# Design review: a nanobody against a HotDog ACOT-type domain-containing protein

The starting design was a nanobody modelled against the strands of a HotDog ACOT-type domain-containing protein, reaching a neighbouring helix and loops. Nothing was measured in a lab: both the structures and the effect of each mutation were computed predictions.

Target sequence, possibly one domain of the protein: MTSTTTVPPIEARMAEIVFPNHTNHMGTLFGGQALAWMDKAAFLAASRYARRAVVTARSEQVDFKLPIRQGQMVETIARVVSVGRSSIKVEVELIAEDLLSGARELCTRGHFVMIALDADGKPTSVPPLSTDADRAESD

Starting nanobody: QVQLVESGGGLVQSGDSLRLSCTASGRTSGIRSMGWYRQAPGKRRELVADIILGDDTEYADSVKGRFTISRDNTKDTVYLQMNSLKPEDTAVYYCNAFDSGGFQNYWGKGTQVTVSS

Numbering is sequential along each chain and follows no antibody scheme. In the binder's CDR1, R32 and S33 met the target strand at A57 and R58. In CDR2, D50 and E58 formed salt bridges with target R58 and K89 respectively, I52 and L53 rested on target I115, and D56 hydrogen-bonded to target R85–S87. In CDR3, F98 lay along target T56–S59, F103 reached target L35, D39 and F112, and N105 bonded to the backbone of target S59.

Each candidate was made from, and compared with, the best design so far, called the reference.

## D50I and G54V

The sequence containing D50I and G54V was predicted to bind far more loosely, and could not be placed reliably on the target. Isoleucine removed the charge that had paired with target R58, while valine added bulk where a flexible glycine had grazed target R85 and P123. Either could have been responsible.

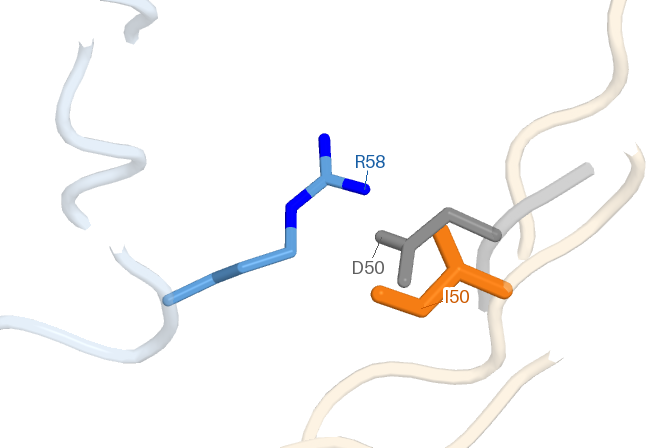
Binder mutation D50I beside target R58, with the old side chain in gray, the new one in orange and the target residue in blue. The close-ups each come from a single predicted structure, whose polar contacts are dashed; only those that persist from model to model count as bonds in the text.

## S33D and F98L

Introducing S33D and F98L sharply lowered predicted binding. Binder S33 had bonded to the backbone of target A57, and binder F98 had covered the same strand. The candidate added a charge and removed a ring there, but gave no dependable structure to show which mattered.

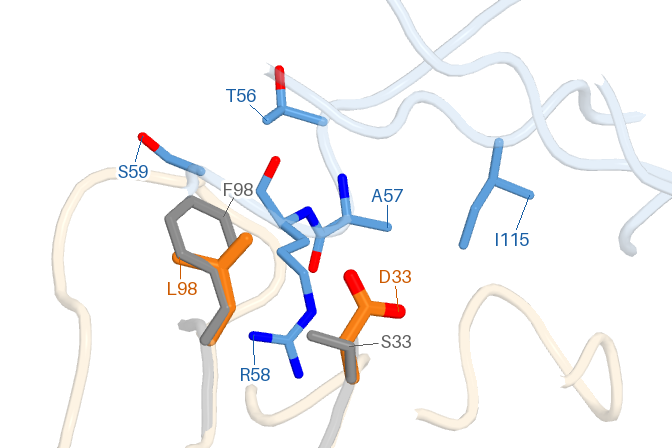
S33D and F98L, laid onto the earlier design's pose, with target T56–S59 and I115.

## F98Y

As a variant of the reference, F98Y was a far weaker binder in the model, with an uncertain placement. Tyrosine adds only a hydroxyl, so the site along target T56–S59 seemed to tolerate extra length or polarity poorly.

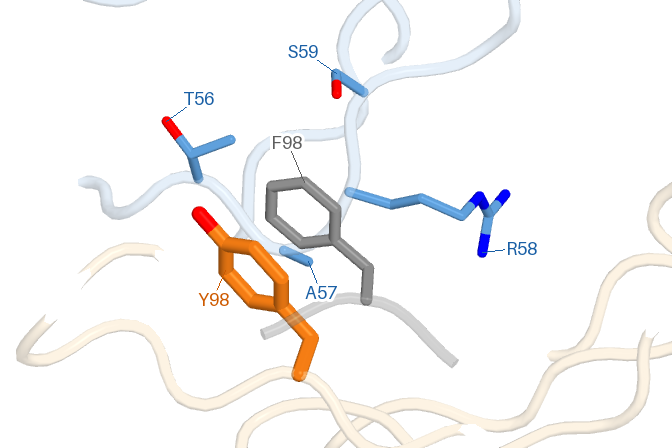
F98Y beside target T56, A57, R58 and S59.

## R32N and F98W

The candidate with R32N and F98W was computed to be a much looser binder. Binder R32 and F98 had both leaned on target A57, and no convincing arrangement emerged for their replacements. The larger ring may have fitted badly, though its effect was not isolated. The starting design remained the reference.

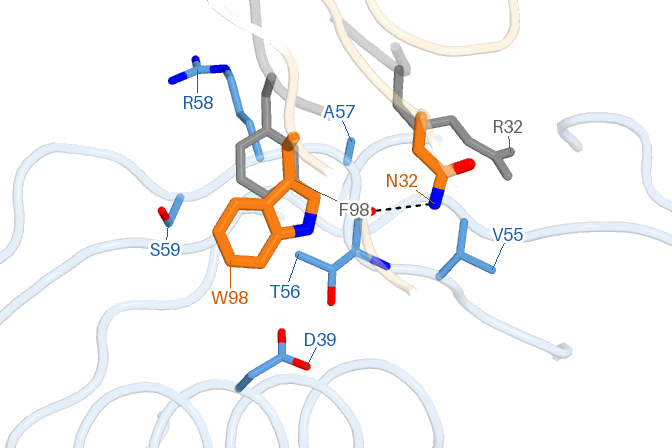
R32N and F98W with target D39 and V55–S59.

## D56Y

D56Y gave a gain in predicted affinity and was carried forward. Like the aspartate, binder Y56 hydrogen-bonded to the backbone of target R85–S87. It gave up contact with target G84 and a bond to the S87 side chain, but reached target I115 and P123, nonpolar surfaces that plausibly suited a ring.

Elsewhere, binder R32, E58 and N105 gained hydrogen bonds to target T56, S87 and S59 respectively, while binder L53 left target P123.

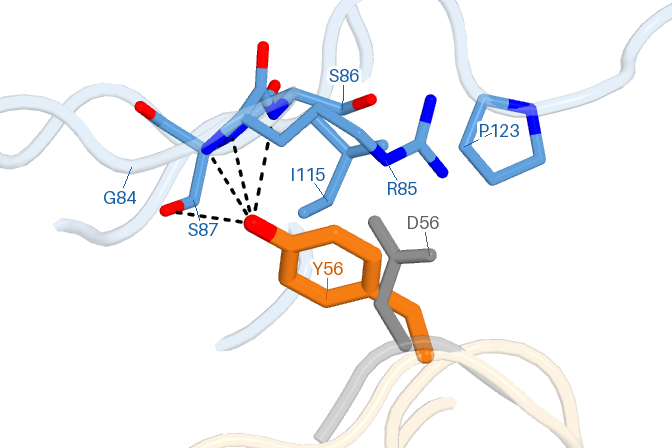
D56Y, with the old binder laid onto the new pose, beside target G84–S87, I115 and P123.

## I52F

With I52F in place, the binder was predicted to outbind the reference, and the mutation was kept. In the reference, binder I52 had touched target A57 and I115. Phenylalanine retained both and added target V113, probably covering this hydrophobic patch more fully. Binder L53 also picked up target V55.

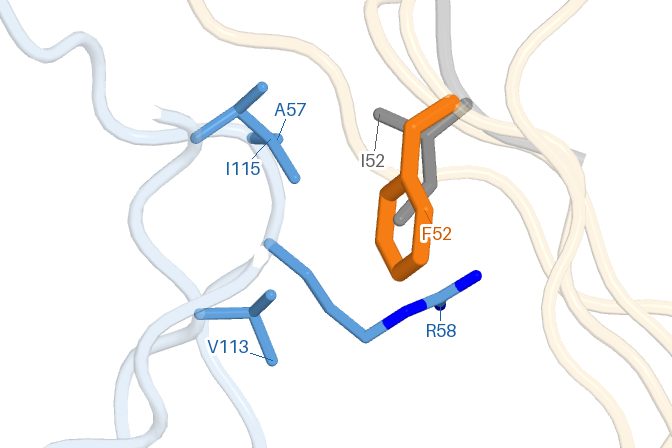
I52F with target A57, R58, V113 and I115.

## S33A and L53I

The sequence containing S33A and L53I bound more tightly in the model and became the reference. Alanine gave up the serine's hydrogen bonds to target A57 and R58 and only brushed them. Binder residue 53 shifted from target V55 and I115 to L117.

Binder E58 regained a salt bridge with target K89 that the previous reference had lacked, while binder F103 lost target T56 and S59. This mixed exchange did not clearly explain the gain, and neither mutation could be credited alone.

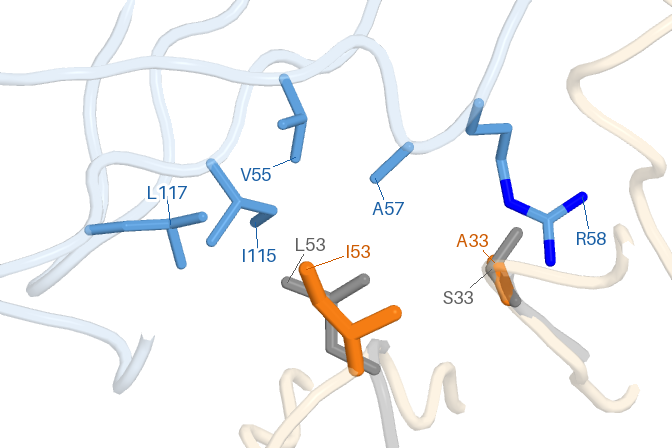
S33A and L53I with target V55, A57, R58, I115 and L117.

## F98Y and F103H

Introducing F98Y and F103H lowered predicted binding. Binder Y98 still lay along target A57–S59, and H103 kept target L35 and D39 but lost F112. The smaller, more polar histidine may have been a poorer partner for that aromatic residue, although the tyrosine could also have caused the loss.

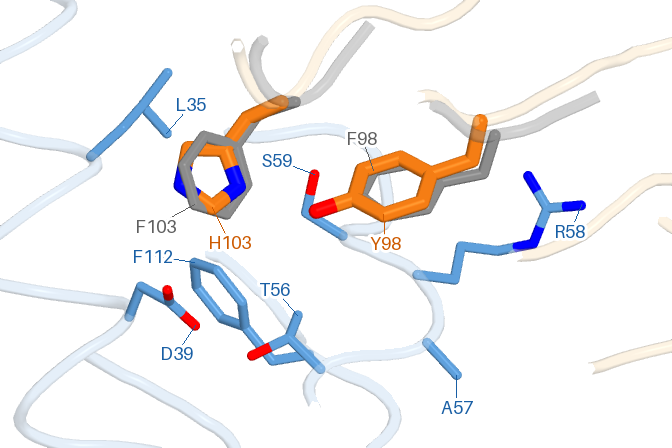
F98Y and F103H with target L35, D39, T56–S59 and F112.

## R32N and E58D

The variant carrying R32N and E58D was predicted to be a weaker binder. Binder N32 preserved the arginine's contacts with target T56 and A57. Binder D58, however, lost both the hydrogen bond to target S87 and the salt bridge with K89. The shorter acid's lack of reach was a plausible cause, but other contacts shifted too, including a lost bond between binder N105 and target S59.

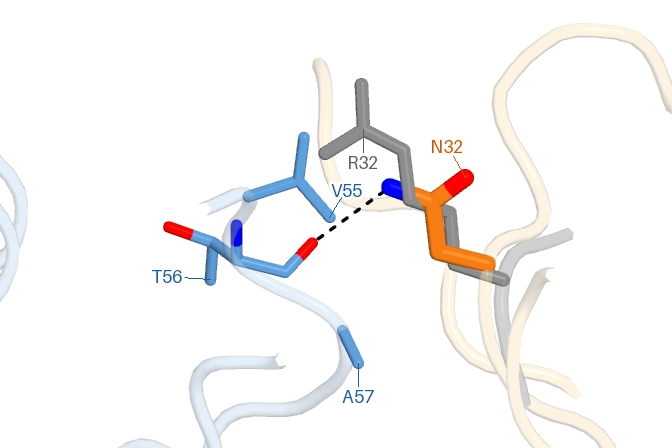
R32N beside target V55, T56 and A57.

## F98Y on the S33A, I52F, L53I and D56Y background

F98Y alone was computed to leave the binder looser than the reference. Both rings contacted target A57–S59, so the local contacts did not explain the difference. Farther off, binder E58 lost its salt bridge with target K89, and binder D50 came near the like charge of target E60. The hydroxyl may have nudged the binder into a less favorable seating.

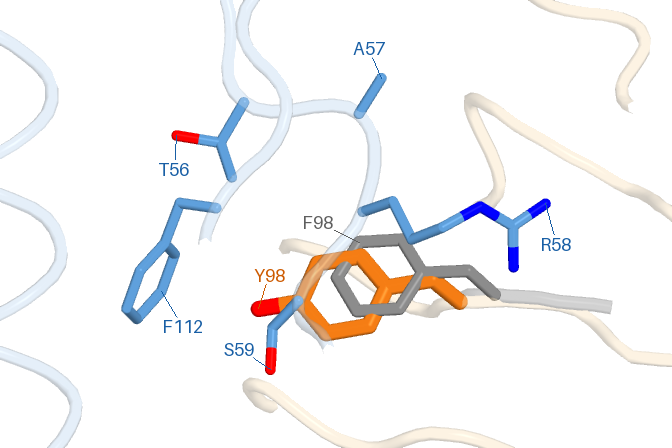
F98Y with target T56–S59 and F112.

## F98Q

F98Q brought a large loss of predicted affinity, and the model found no trustworthy binding position. A flexible, polar amide presumably could not replace the flat, nonpolar face that phenylalanine had laid against target A57–S59.

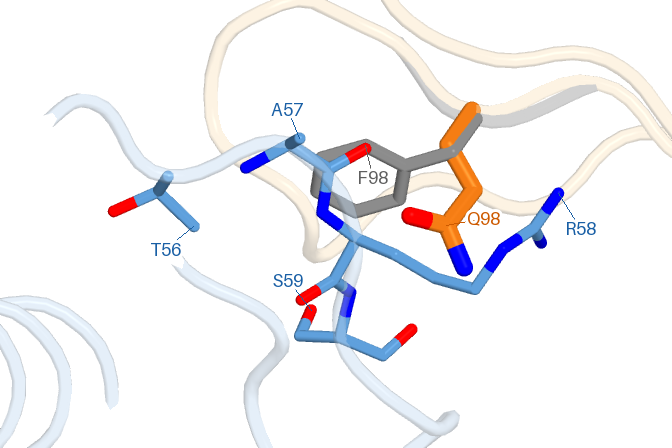
F98Q, laid onto the earlier design's pose, beside target T56–S59.

## R32I and N105R

With R32I and N105R in place, the binder was predicted to fall far short of the reference. Binder R32 and N105 had hydrogen-bonded to the backbone of target T56 and S59 respectively. A long, positive side chain near target R58 might have been unfavorable, as might a branched one in CDR1, but the complex was too uncertain to tell.

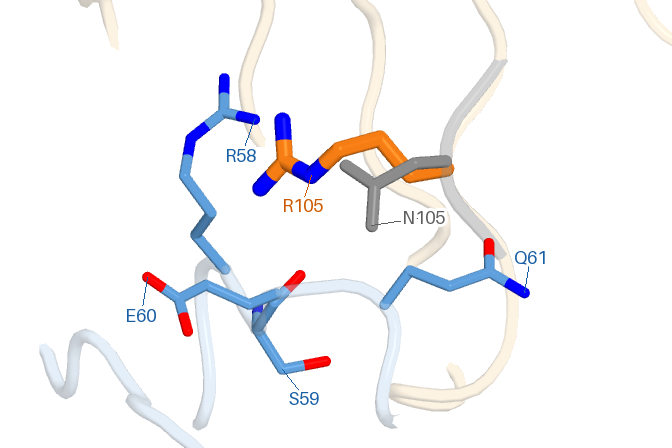
N105R, laid onto the earlier design's pose, beside target R58–Q61.

## D50E and F98I

The sequence containing D50E and F98I bound far more loosely in the model, without a reliable orientation. Glutamate lengthened the acid that had paired with target R58, and isoleucine removed the ring from target A57–S59. The result agreed with the other replacements of binder F98, leaving the share of D50E unknown.

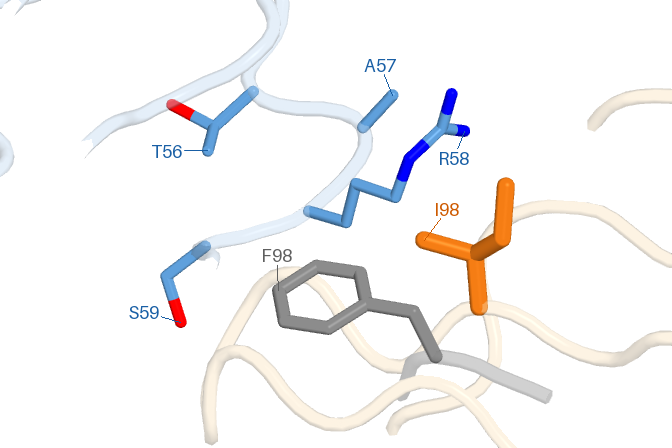
F98I beside target T56, A57, R58 and S59.

## D50N and Y56D

Introducing D50N and Y56D raised predicted binding, and this candidate became the reference. Binder residue 50 lost its salt bridge with target R58 and only skimmed R58 and E60. The restored binder D56 gave up target I115 and P123, but bonded to the backbone of target R85–S87 and to the S87 side chain. Binder R32 gained target V55, and binder A33 settled against target A57 and R58.

Removing an acid near target E60 may have offset the lost salt bridge, though this comparison did not separate the two mutations.

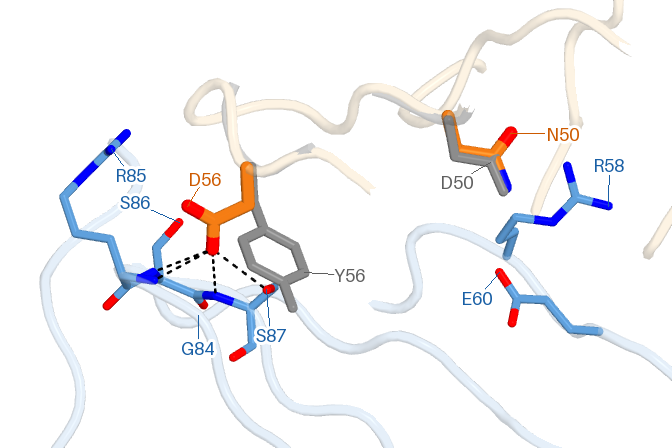
D50N and Y56D, with the old binder laid onto the new pose, beside target R58, E60 and G84–S87.

## D56Y on the S33A, D50N, I52F and L53I background

As a variant of this reference, D56Y was predicted to be a far weaker binder. The tyrosine again reached target I115 and P123, but lacked the aspartate's bond to the S87 backbone. Binder I53 lost target P123, and binder R32 and A33 lost target V55 and A57 respectively.

The same mutation had helped the starting design through similar contacts, so those contacts did not account for the reversal. Its effect apparently depended on the other binder mutations.

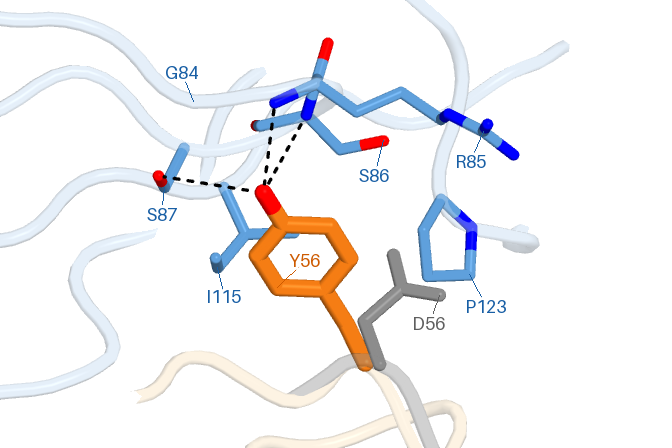
D56Y, with the old binder laid onto the new pose, among target G84–S87, I115 and P123.

## I53V and F98W

The candidate with I53V and F98W was computed to be much looser than the reference. The shorter binder V53 kept target I115 but lost P123. Tryptophan covered target T56–R58, where phenylalanine had covered R58 and S59. Binder A33, F52 and S100 also lost interactions with target A57, I115 and T56 respectively. The bulky ring may have unsettled its neighbours, although the valine could have contributed.

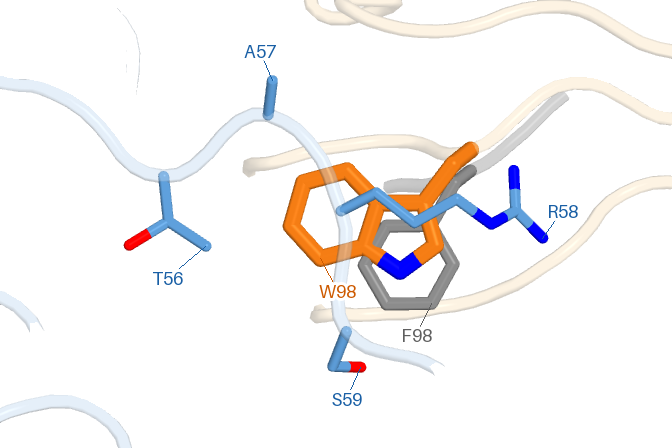
F98W beside target T56, A57, R58 and S59.

## The final design

The best design was the candidate produced by D50N and Y56D, which was predicted to bind far better than the start. It carried S33A, D50N, I52F and L53I, with binder position 56 back at its original aspartate, and its interface was modelled with confidence.

Final nanobody: QVQLVESGGGLVQSGDSLRLSCTASGRTSGIRAMGWYRQAPGKRRELVANIFIGDDTEYADSVKGRFTISRDNTKDTVYLQMNSLKPEDTAVYYCNAFDSGGFQNYWGKGTQVTVSS

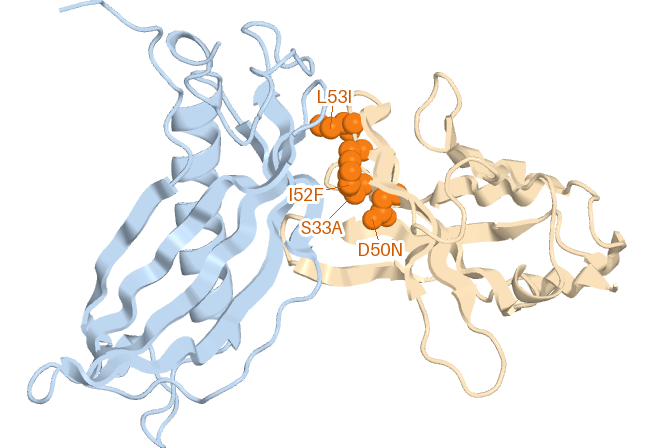
The whole final complex, with the target in pale blue, the binder in pale orange and the side chains that differ from the start as orange spheres.

## What this target wants from a binder

Along target T56–S59, the predictions favored phenylalanine at binder position 98. Tyrosine and glutamine each lost ground alone, and leucine, isoleucine and tryptophan appeared only in losing pairs. In the final design, polar binder residues also held this strand: R32 and S100 bonded to the backbone of target T56, and N96 and N105 to target R58. A small alanine sufficed at binder position 33.

On the nonpolar surfaces, the predictions favored phenylalanine at binder position 52, against target V113 and I115. Binder I53 against target I115 and P123, and binder F103 against target L35 and F112, were supported less directly, having been changed only in pairs.

Near target R85–K89, the favored combination was a hydrogen-bonding aspartate at binder position 56 and a glutamate at 58, long enough to reach target K89. Alongside these, a neutral asparagine served at binder position 50 without a salt bridge to target R58.

Above all, the predictions argued against replacing binder F98. More tentatively, they argued against shortening binder I53 or E58, making F103 polar, or putting arginine at 105. They also cautioned against reusing a mutation unchecked, since tyrosine at binder position 56 helped in one background and hurt badly in another.